Q: What is the target, and where does the binder sit?

A: It is a CBS domain-containing protein from Nitrospinaceae. A 64-residue helical minibinder starts against a largely hydrophobic patch of its helices, bordered by charged side chains. All structures and binding outcomes here are predicted, not measured.

Q: The target sequence is: MFEKLKAIKVSTVMTQPVVCSSADTSARDILEKLNSSGFSGMPICEENIVLGIVSEKDIMQLLLQGKSLSSTFASEFMTRDVITADQNCYMLSVVKSFIDNQILRLPITDQGKLVGIITRHDLLKFILDATPEFSLVP

The starting binder is: SPDEAIERLLREVLDSDDDDDTFADKILVSFLQAVEAGETNEEFLERVMREIQGSERFRALVAQ

Modelled complex:
């Protein structure tokens, strides 16, 4: 089983299309996009170049700090040290990267342009689908 | 039953994108270790089952 998993590329597992926002998008508008898409985080990008990542947890922290969501923008609170991976990377290298770098979301690029995203949840689903005893999908 | 509790726990983890969920991290670490060590699927599943059965979330589900 695991030997077949070694050849699987992230492009076959990643979420596409990816929902993203510009750096001048308000936290309120980002939260609305997250709620409507069902995701808990998204890349911040300009012309498909990743600038950062924001999450629902980041927005919750703004509220706890007493900040207005409508007047706080992604550039002010996004995580800027973003690790990305090329769409041709192998899934096992991606799993290792999540563990080694303690990341939760990984934007996926094609020649530097954002084409998808993979999350810790997607990695768990990938593993569970490879172990039939844990499969939650028929 | 314990098997039903395991399935509920795994589904709960899959339905959550909680940044503080250390259970998800344990599964990822276990998986990478299994691949690097050349473990069989059975060896991996046995180890993950021990991790699940020891978790507070699992014990709460079984107590229902």
């Amino acid at each position: 089983m695991f030997e077949k998993l070694k050849a699987i590329k992230v492009s076959t597992v990643m979420t596409q299309p990816v929902v993203c926002s510009s750096a001048d998008t308000s936290a309120r508008d980002i939260l609305e996009k997250l709620n409507s898409s069902g995701f808990s985080g998204m890349p911040i990008c300009e012309e498909n170049i990743v600038l950062g990542i924001v999450s629902e947890k980041d927005i919750m922290q703004l509220l706890l700090q007493g900040k207005s969501l409508s007047s706080t923008f992604a550039s002010e609170f996004m995580t800027r040290d973003v690790i990305t991976a090329d769409q041709n990377c192998y899934m096992l290298s991606v799993v290792k990267s999540f563990i080694d770098n303690q990341i939760l979301r990984l934007p996926i690029t094609d020649q530097g342009k954002l084409v998808g995203i993979i999350t810790r949840h997607d990695l768990l689903k990938f593993i569970l689908d490879a172990t039939p005893e844990f499969s939650l999908v028929p | 039953s314990p098997d039903e509790a395991i399935e509920r726990l795994l589904r709960e983890v899959l339905d959550s994108d909680d940044d503080d969920d250390t259970f998800a991290d344990k599964i990822l670490v276990s998986f990478l270790q299994a691949v690097e060590a050349g473990e069989t699927n059975e060896e991996f599943l046995e180890r993950v089952m021990r991790e699940i059965q020891g978790s507070e979330r699992f014990r709460a589900l079984v107590a229902q």

In round one, how would you rate binder Gln53 to His?

A: Neutral, most likely, for predicted binding. Neither side chain, in helix 3, keeps a steady hold on the target. The start remains the parent sequence.

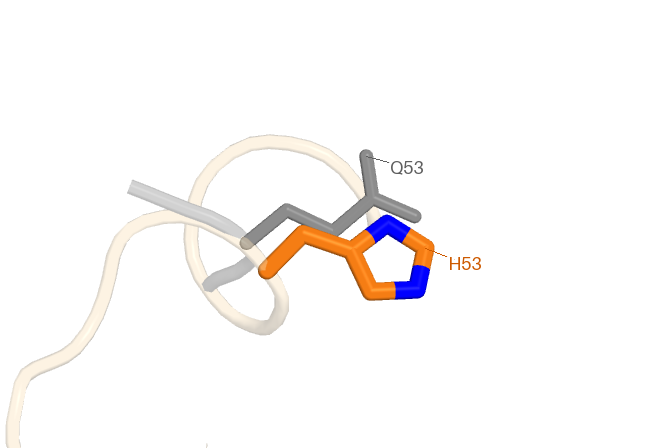
Gln53 to His, with no target residue near enough to draw; close-ups show old side chains gray, new ones orange and target residues blue. Here and below, any dashes link polar atoms that lie close in one sampled model; only those that persist from model to model count as bonds in the text.

Q: What verdict would you give Asp19 to Glu?

A: Neutral; predicted binding is flat. Both acids at this loop position touch target Leu104 and form a salt bridge with Arg105. The longer Glu also reaches Lys57, without evident benefit, and is not kept.

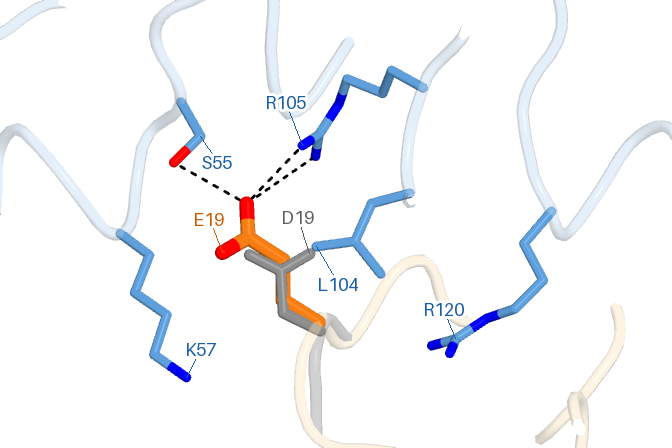
Asp19 to Glu, with target Lys57, Leu104 and Arg105.

Q: If you tried Asp19 to Leu, what would you anticipate?

A: Essentially no change in predicted binding. Leu still touches target Leu104 but cannot pair with Arg105, suggesting that this salt bridge matters little. Asp19 stays.

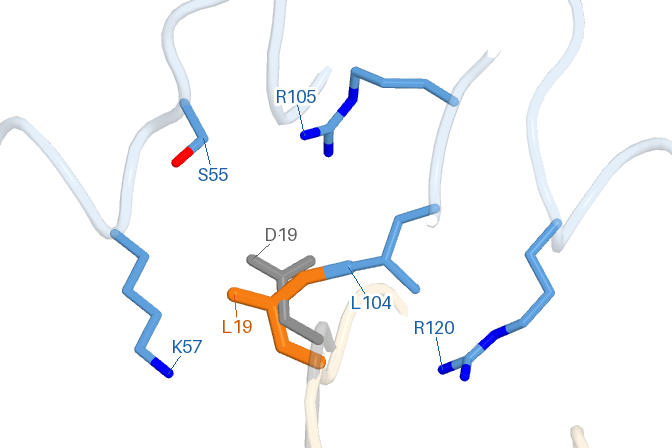
Asp19 to Leu, near target Leu104 and Arg105.

Q: How would you rate Pro2 to Asp, Leu45 to Ala and Gln53 to His together?

A: Beneficial, most likely, in the prediction, and all three enter the parent sequence. Binder positions 2 and 53 make no lasting contact. In helix 3, Ala45 keeps target Glu133 and Phe134 but loses Thr131, while binder Asp21 gains a backbone hydrogen bond to target Arg120. His53 was neutral alone, and no single mutation can be credited.

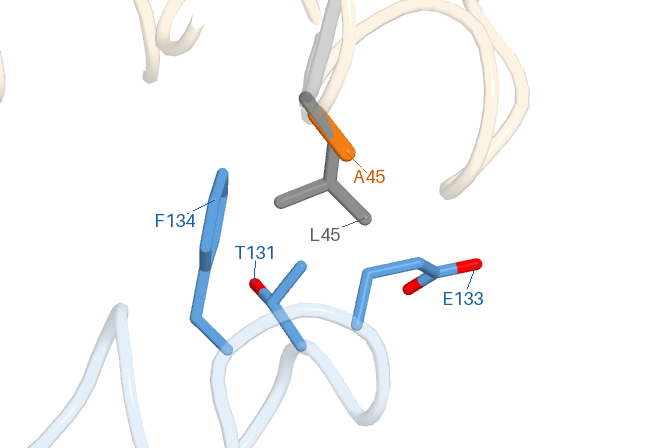
Leu45 to Ala, with target Thr131, Glu133 and Phe134.

Q: What is your verdict on Asp20 to Arg, Ile27 to Val and Val35 to Arg?

A: Very unfavourable; predicted binding falls sharply, with no reliable placement of the binder. In the parent sequence these helix 2 residues meet target Lys57, Leu124, and Phe2 with Leu92, respectively. Reversing a salt-bridging charge, trimming a hydrophobic side chain or putting charge against nonpolar residues could each be responsible. All are dropped.

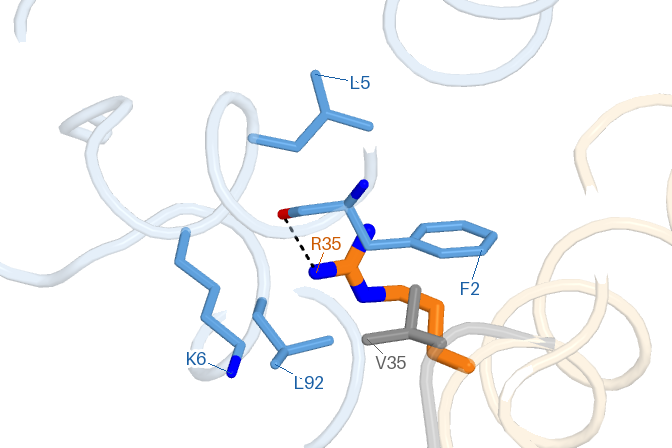
Val35 to Arg, with target Phe2, Leu5, Lys6 and Leu92.

Q: What would you expect from Ala34 to Val?

A: A decline in predicted binding, so Ala stays. Both touch target Phe2 from helix 2, but with Val the binder moves, and its Leu10 and Leu14 lose contacts with target Phe134, Lys125 and Leu128. The branched side chain may be too bulky here.

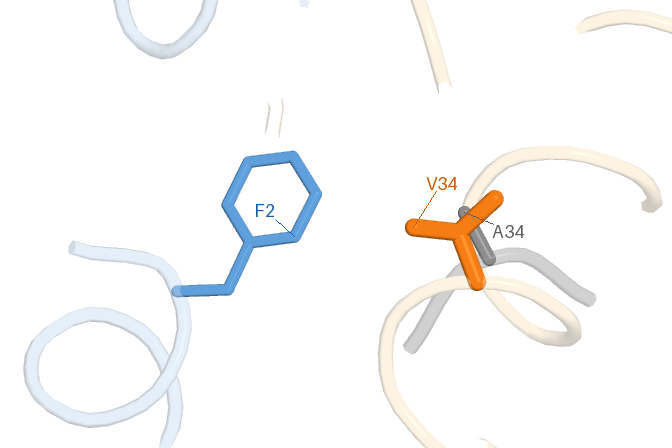
Ala34 to Val, beside target Phe2.

Q: How does Asp25 to Asn rate?

A: Probably beneficial for modelled binding, and it is carried forward. Asp25 in helix 2 forms a salt bridge with target Arg120, whereas Asn only grazes it. Meanwhile binder Leu28 gains target Val95, Val35 gains Lys6, and Asn41 hydrogen-bonds to the Ala130 backbone. Giving up the bridge may let the helix settle better.

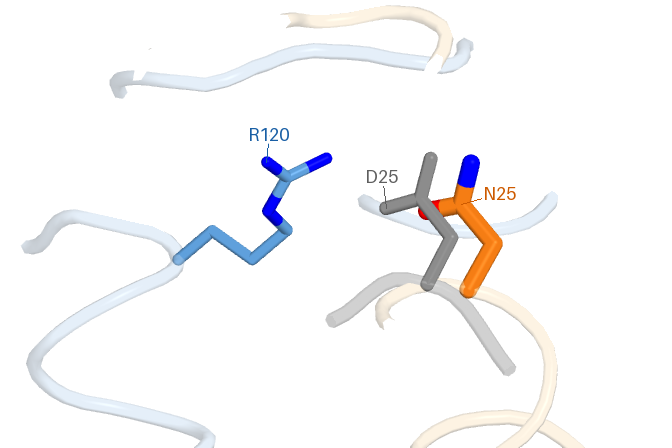
Asp25 to Asn, beside target Arg120.

Q: Your verdict on Val35 to Trp?

A: Unfavourable; computed binding goes down. The large ring reaches the same target residues as Val: Phe2, Lys6 and Leu92. Binder Leu32 loses target Val95, and binder Glu42 comes near the like-charged target Glu133, which may explain the cost. Val stays.

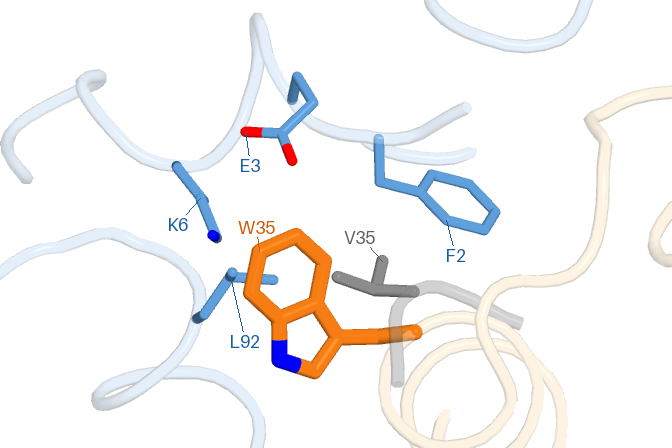
Val35 to Trp, with target Phe2, Lys6 and Leu92.

Q: If you tried Phe31 to Tyr with Phe44 to Ile, what would follow?

A: A steep predicted decline, leaving no trustworthy model of the complex. Phe31 in helix 2 nestles among target Phe2, Leu5, Leu92 and Ile127, while Phe44 in helix 3 meets Phe2, Ile127, Thr131 and Phe134. Burying a hydroxyl or removing a ring could spoil this hydrophobic cluster, but the effects cannot be separated. Neither mutation is kept.

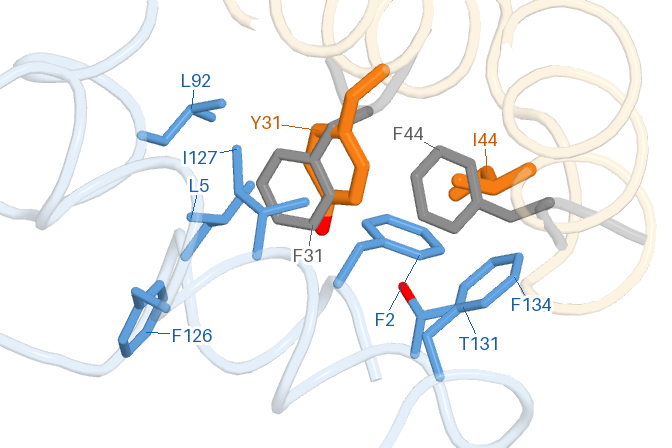
Phe31 to Tyr and Phe44 to Ile, with target Phe2, Leu5, Leu92, Ile127 and Phe134.

Q: How would you rate Leu28 to Thr?

A: Very harmful, most likely, to predicted binding. Leu28 in helix 2 lies against target Val95, Ile99, Arg120 and Leu124; Thr retains only Arg120. The neighbouring binder Ile27 and Val29 lose contacts too. Thr is probably too short to span this surface, and Leu stays.

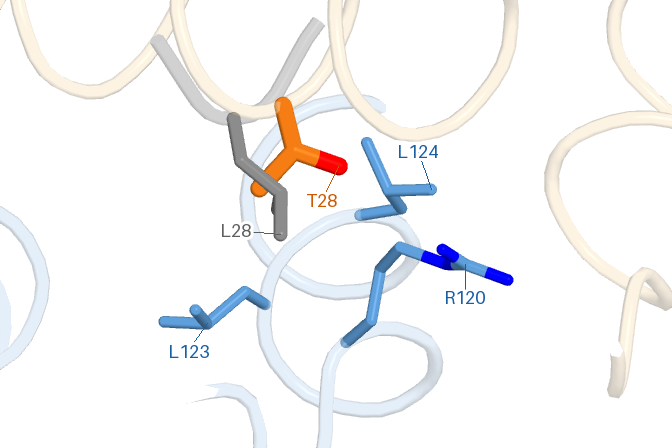
Leu28 to Thr, with the old binder overlaid on the new pose, near target Arg120, Leu123 and Leu124.

Q: What verdict does Gly38 to Ala get?

A: Strongly favourable; predicted binding rises greatly, and Ala joins the parent sequence. Gly38 in helix 2 has no stable contact, while Ala's methyl meets target Phe2. The binder repositions: its Asp21 forms a salt bridge and its Asn25 a hydrogen bond with target Arg120, as its Leu14 leaves target Leu124 and Lys125. Ala also favours helices more than Gly does, which may contribute.

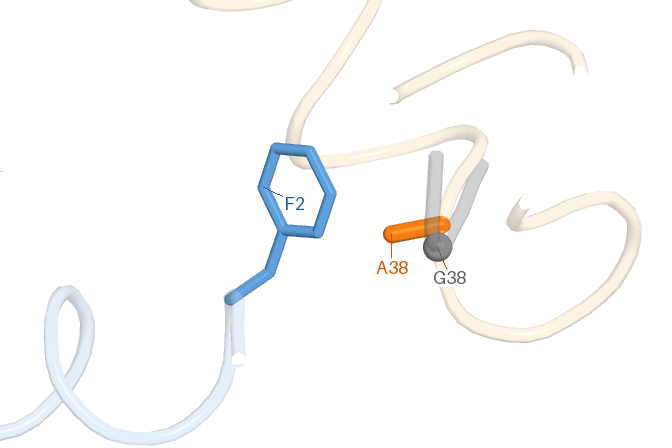
Gly38 to Ala, beside target Phe2.

Q: What would you anticipate for Ala24 to Glu?

A: A large decline in predicted binding, so it is discarded. Ala24 in helix 2 rests against target Arg120. Glu touches both Arg120 and Leu124, but the binder is displaced, losing Asn25's hydrogen bond to Arg120 and Leu28's contact with Leu124. Space seems to matter more here than an opposite charge.

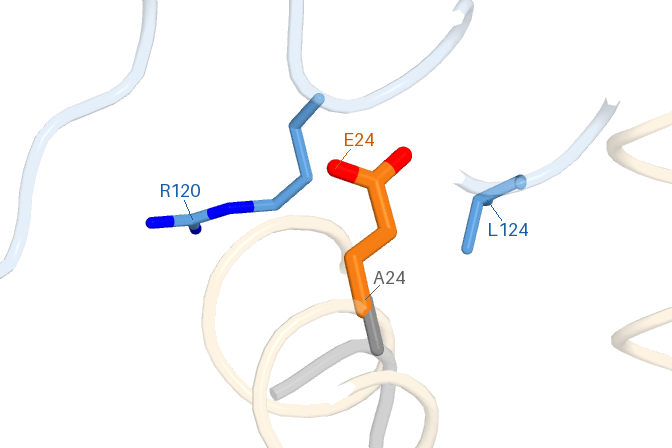
Ala24 to Glu, with target Arg120 and Leu124.

Q: How do Leu28 to Gln and Val35 to Tyr rate as a pair?

A: Most likely neutral for computed binding, and the parent sequence stands. Gln28 keeps target Ile99 and gains Ile127, but loses Arg120, Leu123 and Leu124. Tyr35 extends from target Leu92 to Phe2, Leu5 and Lys6. Its gains may offset losses at 28, or Gln may be long enough to substitute where Thr was not.

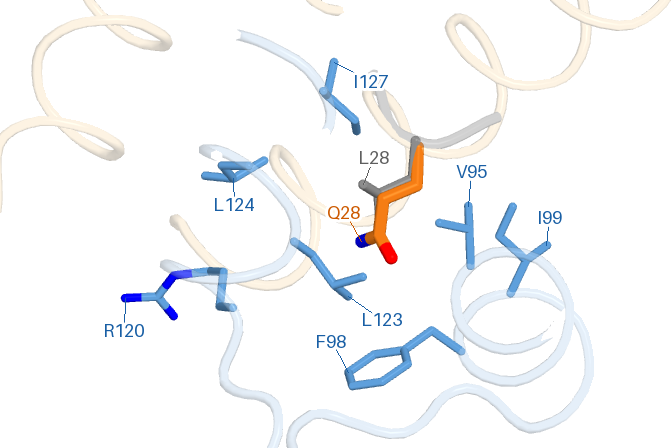
Leu28 to Gln, with target Ile99, Arg120, Leu123, Leu124 and Ile127.

Q: What is the verdict on Leu32 to Phe, Val35 to Thr and Phe58 to Met?

A: Strongly unfavourable; predicted binding drops far, and the binder's position becomes uncertain. In the parent sequence, Leu32 meets target Lys96 and Ile99, Val35 meets Leu92, and Phe58 in helix 4 covers Leu124, Ile127 and Leu128. Added bulk, added polarity or the lost ring could each disturb the fit. None is kept.

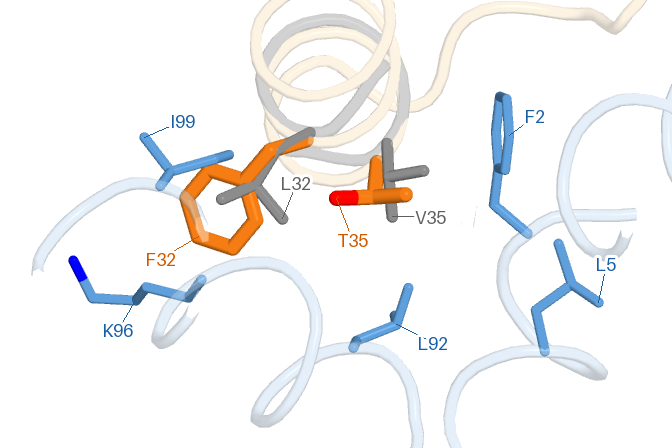
Leu32 to Phe and Val35 to Thr, with target Leu92, Lys96 and Ile99.

Q: If you tried Asp3 to Glu with Thr40 to Glu, what would you expect?

A: An improvement in predicted binding, and both are adopted. Neither position, in helices 1 and 2, engages the target consistently before or after. Binder Ala24 gains target Leu124 and binder Glu42 gains target Phe2. Glu suits helices better than Asp or Thr, but the contacts do not establish a cause.

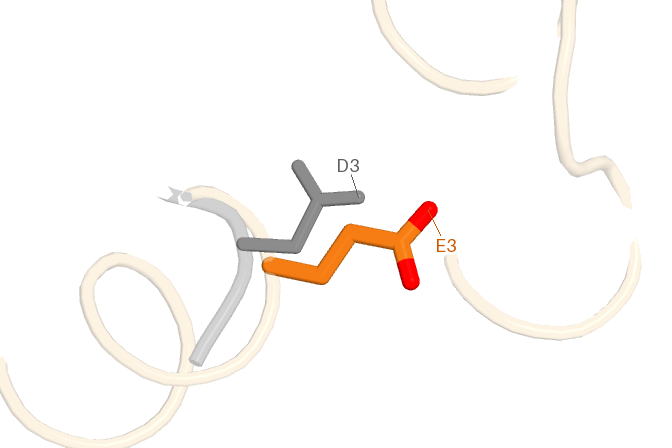
Asp3 to Glu, with no target residue near enough to draw.

Q: How would you rate Ala45 to Arg?

A: Harmful, most likely, to modelled binding. Position 45 now faces target Phe2. Arg keeps that contact, but binder Ala38, Glu42 and Glu46 all lose theirs with the ring, suggesting that the long, charged side chain crowds them out. Ala stays.

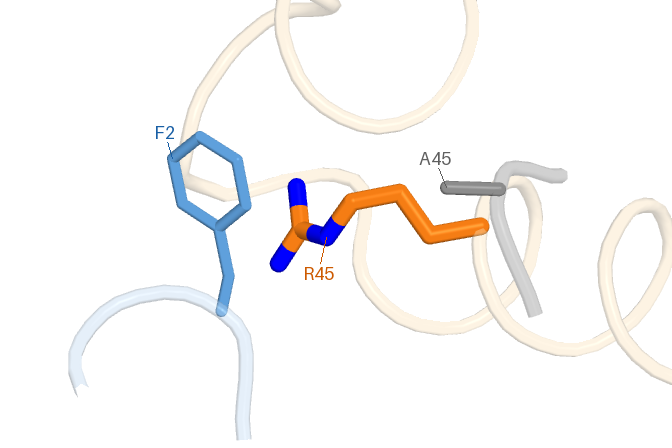
Ala45 to Arg, beside target Phe2.

Q: Which design comes out best overall?

A: The one carrying Pro2 to Asp, Asp3 to Glu, Asp25 to Asn, Gly38 to Ala, Thr40 to Glu, Leu45 to Ala and Gln53 to His. It is predicted to bind far better than the start, with a confidently modelled interface: SDEEAIERLLREVLDSDDDDDTFANKILVSFLQAVEAAEENEEFAERVMREIHGSERFRALVAQ

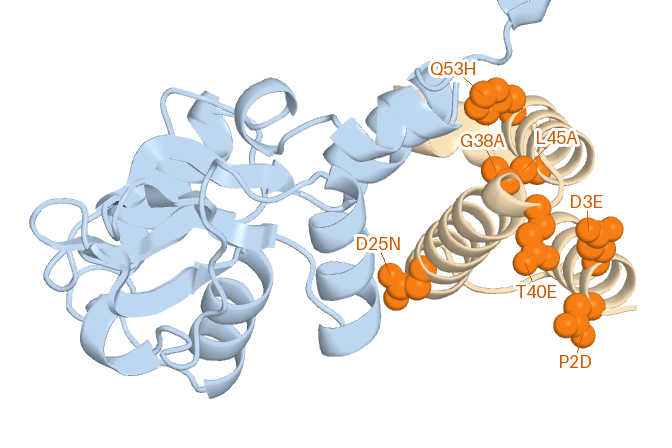
The final complex, with the target pale blue, the binder pale orange and side chains that differ from the start as orange spheres.

Q: What does this target want from a binder?

A: The predictions favour a hydrophobic face on helix 2. Binder Leu28, Phe31, Leu32 and Val35 cover the patch around target Leu5, Leu92, Val95, Ile99, Leu123 and Ile127. In the final pose, helix 1 no longer contributes, and Phe58, Leu61 and Val62 of helix 4 cover the region around target Leu124 and Leu128. Polar groups line the edges: binder Asp21 and Asn25 hold target Arg120, Glu39 pairs with Lys6, and His53 now hydrogen-bonds to the backbone of Ile127 and Ala130.

They also favour small side chains, with Ala at binder positions 24, 34, 38 and 45; at 38 it does much better than Gly. The mutations to avoid are Glu at 24, Val at 34, Arg at 45, Thr at 28 and Trp at 35, although Tyr35 is tolerated alongside Gln28. Changes to binder Phe31, Leu32, Phe44 and Phe58 fare badly only in combinations, so their individual needs remain less certain.